User: One of this target's strands carries an arginine with an aspartate two residues further on, so a binder meets both charges side by side. The target is a polymerase nucleotidyl transferase domain protein from Alphaproteobacteria, and the starting binder is a 64-residue helical minibinder. What does this site ask of a binder?
Target: MDAQTILAILRSHQAELTEAGVIHAGLFGSAARGESGPGSDIDIDILVEFAPGQPADVFAYAGLKAQVAALLPGRVDVIDRDAMRPAVRSRVLRDLQSAF
Starting binder: SLPLSREEVRRALLAALREIYIDHVRAVNRNRGLYDPGHARRFLRDAEEDFLETRDLINRVYGQ

Predicted starting complex, target first:
């Protein structure tokens, strides 16, 4: 599955993700760079920014991860933008393809 | 289908809770290189607190 298909899926579910507290979502990593190889172990790295006070707890976060993972193939990681090391965040934002 | 007993409900909820906790810890550790160390520590601490609080609540509501 290519990056544009992943982004389209995220956009089509924007309302549900917004209800879960996500104000921005995008794709980064190898899938965003088009470096996903053939094989069953494709990693999909989704960057999210949460509205203030969200997620309320670990279970809200787990529910969000399960929601996103159900929409996409492969292993999906959902990464909190604001929790990243500053240098890593800067690098990720340069490669980021925003869904919304 | 037959309704679950209180004990069956308790066990199912605790199993689901444990699975959510373990999956979260694994995900934090898998992505540790991306996260600020302080945030990673807080993620793990907060998850443990949420797990223990919820476990205690389940046991109070459905326990002896």

Expert: The charged pair is target Arg75 and Asp77. Around it lie greasy residues, Phe28, Val58, Phe59, Ile79, Ala83 and Val88, with Tyr61 and Lys65 nearby. The binder covers them with helix 1, a short loop and helix 2. Everything here is computed, not measured: binding effects are judged from modelled complexes and the quality of their interfaces.

User: The first round puts three edits on helix 2: H39D/A47I/F51Q. How does it do?

Expert: H39D/A47I/F51Q is predicted to destabilize the complex, by a large margin, so the template stays as it was. In the template, binder His39 rests on target Ala83, Ala47 on Val58, and Phe51 only grazes Phe59. The model can't place the variant reliably, so its new contacts are unknown. One likely factor is that Asp39 brings negative charge near target Asp82.

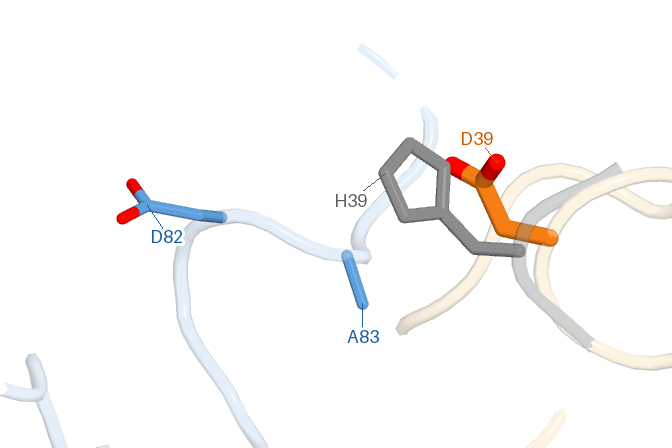
Close-up of H39D laid onto the earlier pose, with the old side chain gray, the new one orange, and target Asp82 and Ala83 blue. Here and below, any dashes link polar atoms that lie close in one sampled model; only those that persist from model to model count as bonds in the text.

User: What about R30Y/L34E, both on helix 1?

Expert: R30Y/L34E comes out far behind in the prediction, and the template is kept. Binder Arg30 forms a salt bridge with target Asp77 while lying against Arg75, a like charge. Leu34 fills a greasy patch of Phe28, Ile79 and Val88. The edits remove a positive charge and put a negative one among greasy side chains, which probably hurts, though the pair can't be separated.

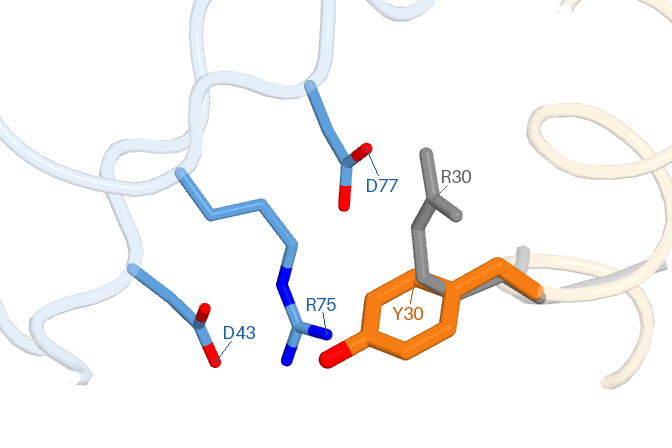
Close-up of R30Y laid onto the earlier pose, with target Asp43, Arg75 and Asp77.

User: The next round spans both helices and the loop: H24N/D36S/F43R.

Expert: The prediction puts H24N/D36S/F43R far behind the template, which carries on unchanged. Binder His24 packs against target Val58 and Tyr61, Phe43 against Ala83, and Asp36 pairs backbone to backbone with Ala83. No trustworthy placement emerges for the variant. Replacing greasy Phe43 with a charged arginine may be part of the reason.

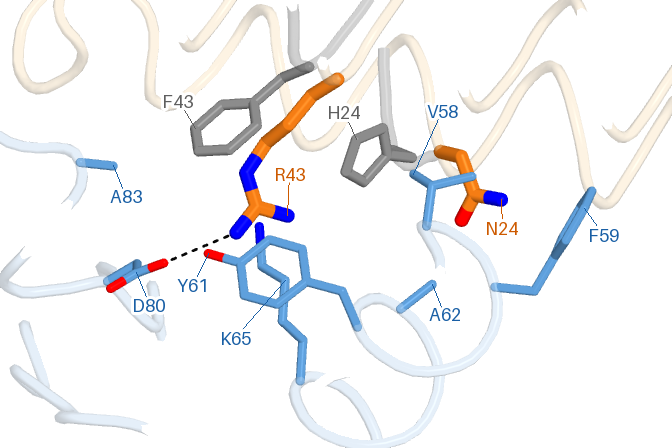
Close-up of H24N and F43R, with target Val58, Phe59, Tyr61, Ala62, Lys65, Asp80 and Ala83.

User: And D23S/N31E/P37D, with two edits on helix 1 and one at the start of helix 2?

Expert: D23S/N31E/P37D is predicted to destabilize the complex strongly, so none of it is carried forward. Binder Asn31 touches target Asp77 and Ile79, Pro37 lies on Arg85, and Asp23 hardly reaches Lys65. A glutamate at 31 would sit close to the acidic Asp77, and that repulsion is a plausible cause. The binding mode itself is left uncertain.

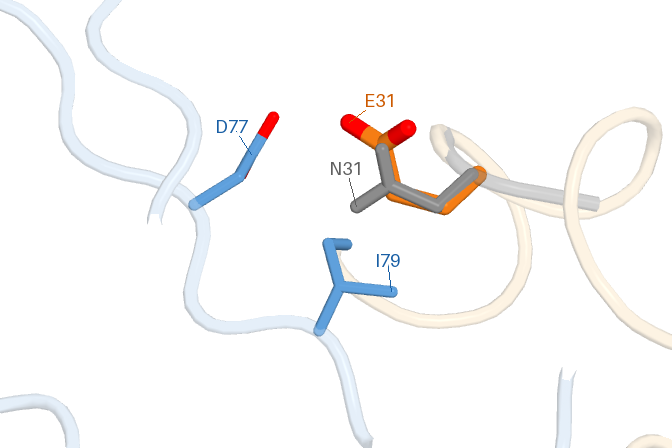
Close-up of N31E laid onto the earlier pose, with target Asp77 and Ile79.

User: How does D36S/H39W fare, a smaller loop residue plus a large aromatic on helix 2?

Expert: D36S/H39W falls far behind in the prediction, and the template stands. Binder Asp36 uses its backbone to pair with target Ala83, and His39 packs on that same alanine. Neither fact explains so large a loss, and the variant has no dependable pose to inspect.

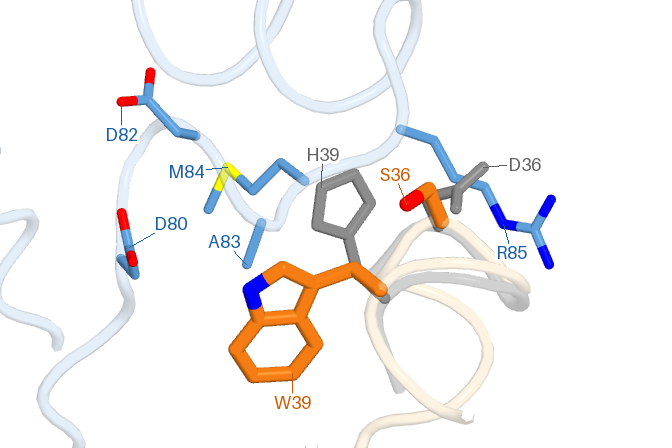
Close-up of D36S and H39W, with target Asp80, Asp82, Ala83, Met84 and Arg85.

User: L34M/H39Y keeps position 34 greasy and puts a different aromatic at 39. What happens?

Expert: A large predicted destabilization, so L34M/H39Y is dropped. Binder Leu34 sits among target Phe28, Ile79 and Val88, and His39 on Ala83. Methionine is greasy and of similar size, so the contacts offer no clear reason, and the modelled placement is too unsure to supply one.

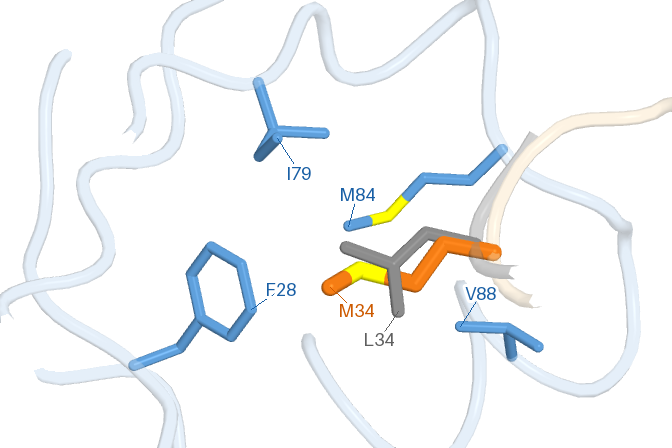
Close-up of L34M, with target Phe28, Ile79, Met84 and Val88.

User: Now D36L/D50N, which removes two negative charges, one in the loop and one on helix 2.

Expert: D36L/D50N comes out behind in the prediction, and the template holds. Yet little is lost. Binder Leu36 keeps the backbone pairing with target Ala83 and adds packing on Arg85. Asn50, like Asp50, hydrogen-bonds to the backbone of Val58 and packs on Val58 and Phe59. His39 even gains a hydrogen bond to the backbone of Ala83. The contacts don't account for the result.

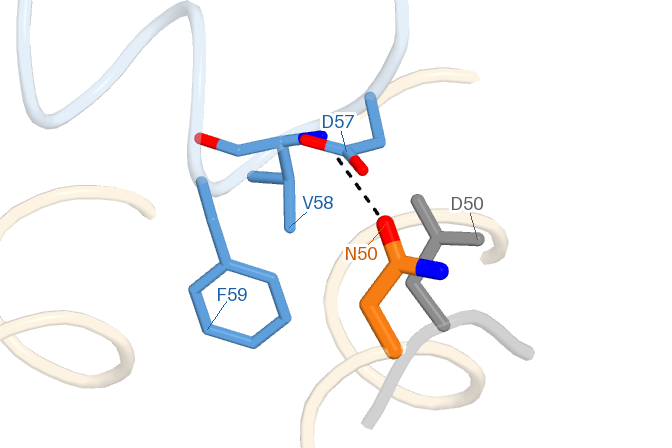
Close-up of D50N, with target Asp57, Val58 and Phe59.

User: D23E/F43V lengthens an acid on helix 1 and shrinks an aromatic on helix 2. Does it help?

Expert: D23E/F43V is predicted to destabilize the complex by a wide margin, and the template remains. Binder Asp23 is at the fringe, near target Lys65, while Phe43 packs on Ala83. Valine offers less surface than phenylalanine, which may matter here, but the variant isn't confidently docked.

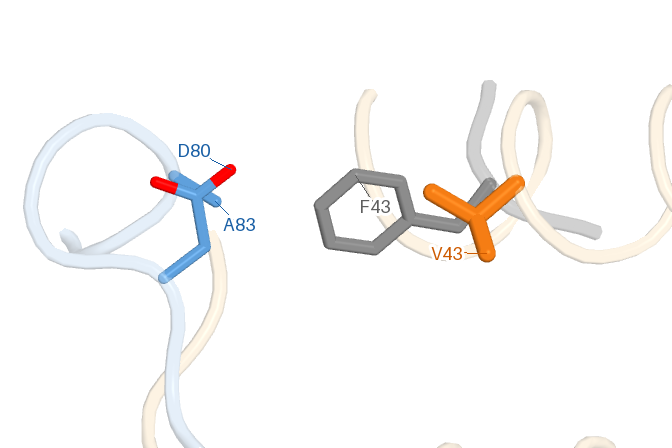
Close-up of F43V, with target Asp80 and Ala83.

User: What does L34V/H39E do?

Expert: L34V/H39E falls behind in the prediction, so the template is unchanged. This time the new contacts can be read. Binder Val34 keeps its backbone pairing with target Arg85 but swaps Phe28, Ile79 and Val88 for Met84 alone. Glu39 still rests on Ala83, and Arg30 loses its packing on Arg75. Valine is probably too small to fill the space leucine occupied.

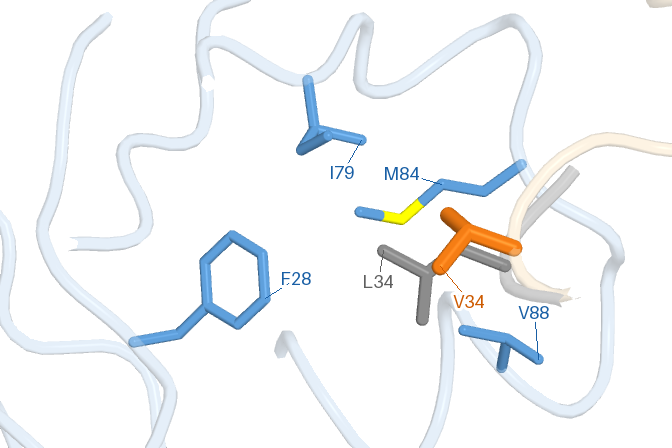
Close-up of L34V, with target Phe28, Ile79, Met84 and Val88.

User: R30K/L34M/F51Y is a conservative set: a positive charge kept, a greasy residue kept, an aromatic kept.

Expert: R30K/L34M/F51Y is predicted to leave stability about where it was, so the template isn't replaced. Binder Lys30 bridges to target Asp77 and also Asp43. Met34 keeps all of leucine's contacts and adds Met84, while Tyr51 merely brushes Phe59, as Phe51 did. Like chemistry giving a like result is a reasonable reading.

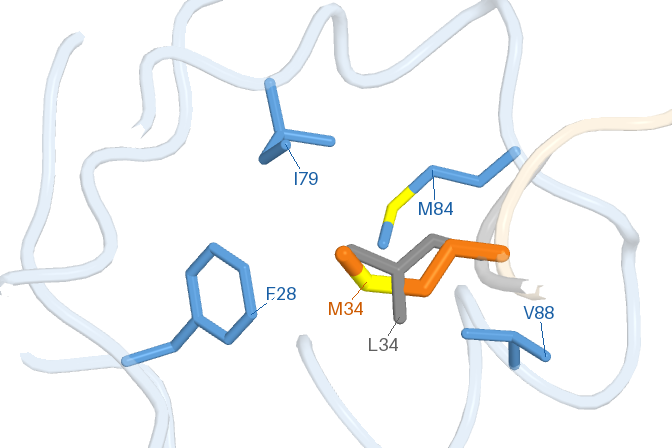
Close-up of L34M, with target Phe28, Ile79, Met84 and Val88.

User: Y35L/H39W/D50S tries tryptophan at 39 again, now with a loop edit and another helix 2 edit. How does it compare?

Expert: Y35L/H39W/D50S is predicted to stabilize the complex and becomes the new template. Binder Leu35 keeps target Ala83 and its backbone hydrogen bond to Arg85 but gives up Ile79. Trp39 stays on Ala83, and Ser50 keeps only Phe59. Elsewhere, His24 gains a hydrogen bond to the backbone of Val58, and Phe43 moves from Ala83 to Val58. The larger greasy surface of tryptophan may contribute, but the three edits can't be told apart.

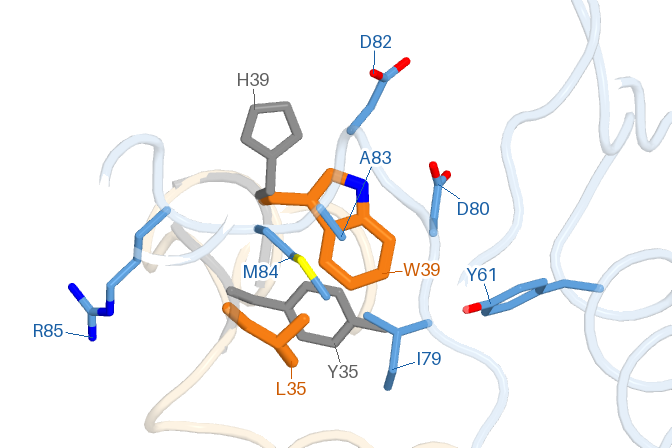
Close-up of Y35L and H39W, with target Tyr61, Ile79, Asp80, Asp82, Ala83, Met84 and Arg85.

User: On that template, A27Y/L34Y/S50Y adds three tyrosines.

Expert: A27Y/L34Y/S50Y comes out behind in the prediction, despite many new contacts, and isn't kept. Binder Tyr27 hydrogen-bonds to target Tyr61 and to the backbone of Val78. Tyr34 packs on Phe28, Ile79, Val88 and Val92. Tyr50 hydrogen-bonds to Asp57 but leaves Phe59. Perhaps the bulk carries a cost elsewhere; the contact list alone doesn't show one.

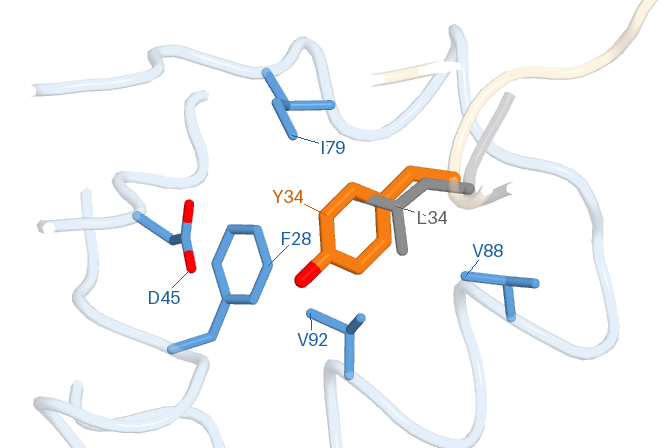
Close-up of L34Y, with target Phe28, Asp45, Ile79, Val88 and Val92.

User: I20L/S50T is subtler, with one small change on each helix.

Expert: The prediction has I20L/S50T destabilizing the complex, so the template stays. Binder Leu20 holds target Phe59 and adds Ala62, and Thr50 holds Phe59 and adds Val58. On contacts alone this looks like a gain, so the reason is not visible.

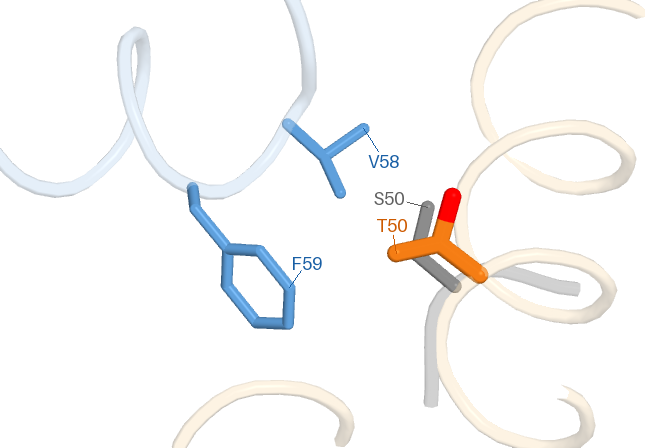
Close-up of S50T, with target Val58 and Phe59.

User: H24T/A27F shrinks one helix 1 residue and enlarges another. What is the verdict?

Expert: H24T/A27F comes out ahead in the prediction and is the new template. Binder Thr24 gives up His24's hydrogen bond to the backbone of target Val58 and barely reaches the surface. Phe27, where alanine did little, packs on Tyr61, Lys65 and Ile79. Asn31 also gains a hydrogen bond to Asp77, and Trp39 reaches Tyr61. The new aromatic surface plausibly outweighs what His24 gave.

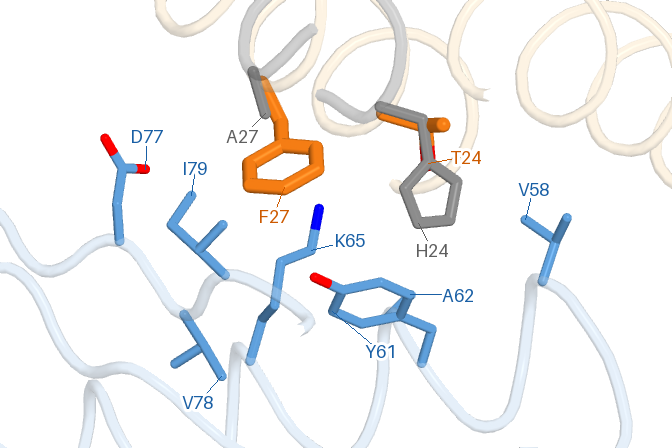
Close-up of A27F and H24T, with target Val58, Tyr61, Ala62, Lys65, Asp77, Val78 and Ile79.

User: F27A/L34V/D36S takes that phenylalanine away again and trims two more positions.

Expert: F27A/L34V/D36S is predicted to destabilize the complex severely, and the template is retained. Binder Ala27 loses target Tyr61 and Ile79, and Val34 loses Phe28 and Ile79. Ser36 keeps the backbone pairing with Ala83. Losing greasy contact at two positions is the likeliest reason, though their shares are unknown.

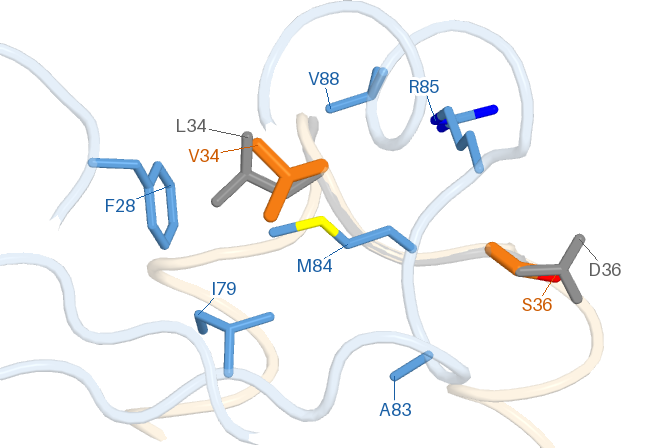
Close-up of L34V and D36S, with target Phe28, Ile79, Ala83, Met84, Arg85 and Val88.

User: F27L/R30M/L34F keeps all three positions greasy or makes them so.

Expert: F27L/R30M/L34F drops far behind in the prediction, leaving the template in place. Binder Phe27 and Leu34 were already well packed, and Arg30 held a salt bridge with target Asp77. Methionine has no charge to offer that aspartate, a probable weakness. No reliable pose shows what the other two edits do.

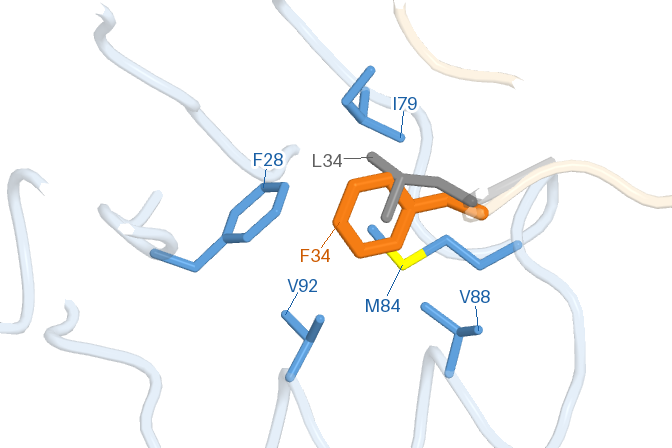
Close-up of L34F laid onto the earlier pose, with target Phe28, Ile79, Met84, Val88 and Val92.

User: And W39E/S50G, both on helix 2?

Expert: W39E/S50G is strongly destabilizing in the prediction, and the template is kept. Binder Trp39 packs on target Tyr61 and Ala83, and Ser50 on Phe59. Glutamate swaps an aromatic surface for a negative charge near Asp80 and Asp82, which fits the loss. Glycine's part can't be isolated, and the docking is unresolved.

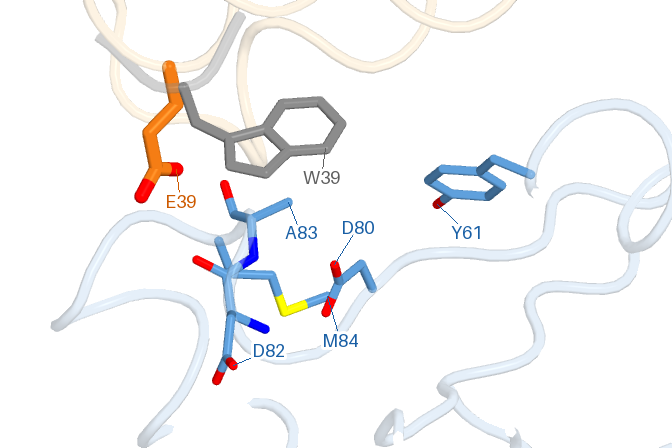
Close-up of W39E laid onto the earlier pose, with target Tyr61, Asp80, Asp82, Ala83 and Met84.

User: D36S/F43Y brings serine back to the loop and adds a hydroxyl to the aromatic at 43.

Expert: D36S/F43Y is predicted to stabilize the complex, so both edits enter the template. Binder Tyr43 stays on target Val58 and Tyr61 and gains a hydrogen bond to Lys65. Ser36 keeps the backbone pairing with Ala83 and now packs on Arg85, while Phe27 lets go of Tyr61. Tyrosine probably suits this spot by being both aromatic and polar.

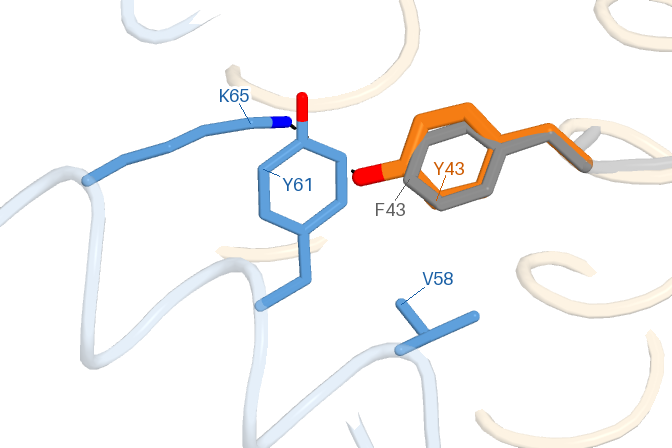
Close-up of F43Y, with target Val58, Tyr61 and Lys65.

User: What does R32F/L34Y do, at the end of helix 1?

Expert: R32F/L34Y comes out far behind in the prediction, and the template stands. Binder Arg32 offers target Arg85 a backbone hydrogen bond, and Leu34 fills the patch of Phe28, Ile79 and Val88. Tyrosine may be a poorer fit there than leucine, but with no secure pose that remains a guess.

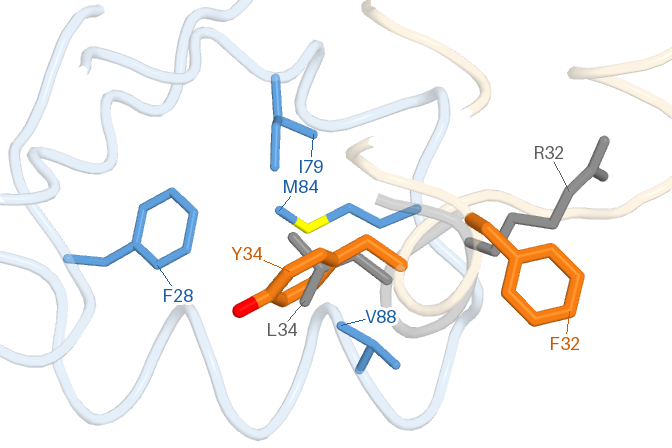
Close-up of L34Y and R32F, with target Phe28, Ile79, Met84 and Val88.

User: So which design is best overall?

Expert: The template from D36S/F43Y. It differs from the start by H24T, A27F, Y35L, D36S, H39W, F43Y and D50S, and is predicted to bind far better.
Best design: SLPLSREEVRRALLAALREIYIDTVRFVNRNRGLLSPGWARRYLRDAEESFLETRDLINRVYGQ

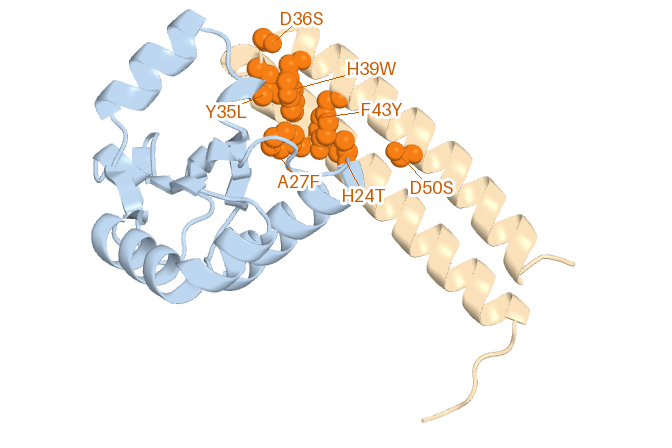
The whole complex, with the target pale blue, the binder pale orange and the side chains that differ from the start as orange spheres.

User: What, then, does this target want from a binder?

Expert: The predictions favor a greasy helical face with a few well-placed polar groups.

At 34, keep leucine against target Phe28, Ile79 and Val88. Methionine matched it in one round and failed in another; valine, phenylalanine, tyrosine and glutamate appear only in losing rounds. At 27, phenylalanine is favored over alanine, leucine or tyrosine, always with other edits alongside.

At 30, keep a positive charge for Asp77: lysine holds level, while tyrosine and methionine sit in rounds that lose badly. At 43, an aromatic is favored, with tyrosine also reaching Lys65; arginine and valine fare badly. At 39, tryptophan is in the best design, though it lost beside D36S on the starting template. Acids there never win, and more negative charge near Asp77, Asp80 and Asp82 is best avoided.

Position 50 favors small serine, yet threonine and glycine lose in company, so size alone isn't the rule. Serine at 36 loses three times and wins once, so its value seems to depend on its surroundings. The backbone pairing of the loop with Ala83 and Arg85 is worth preserving. And more contacts don't guarantee a better prediction, as the three tyrosines show.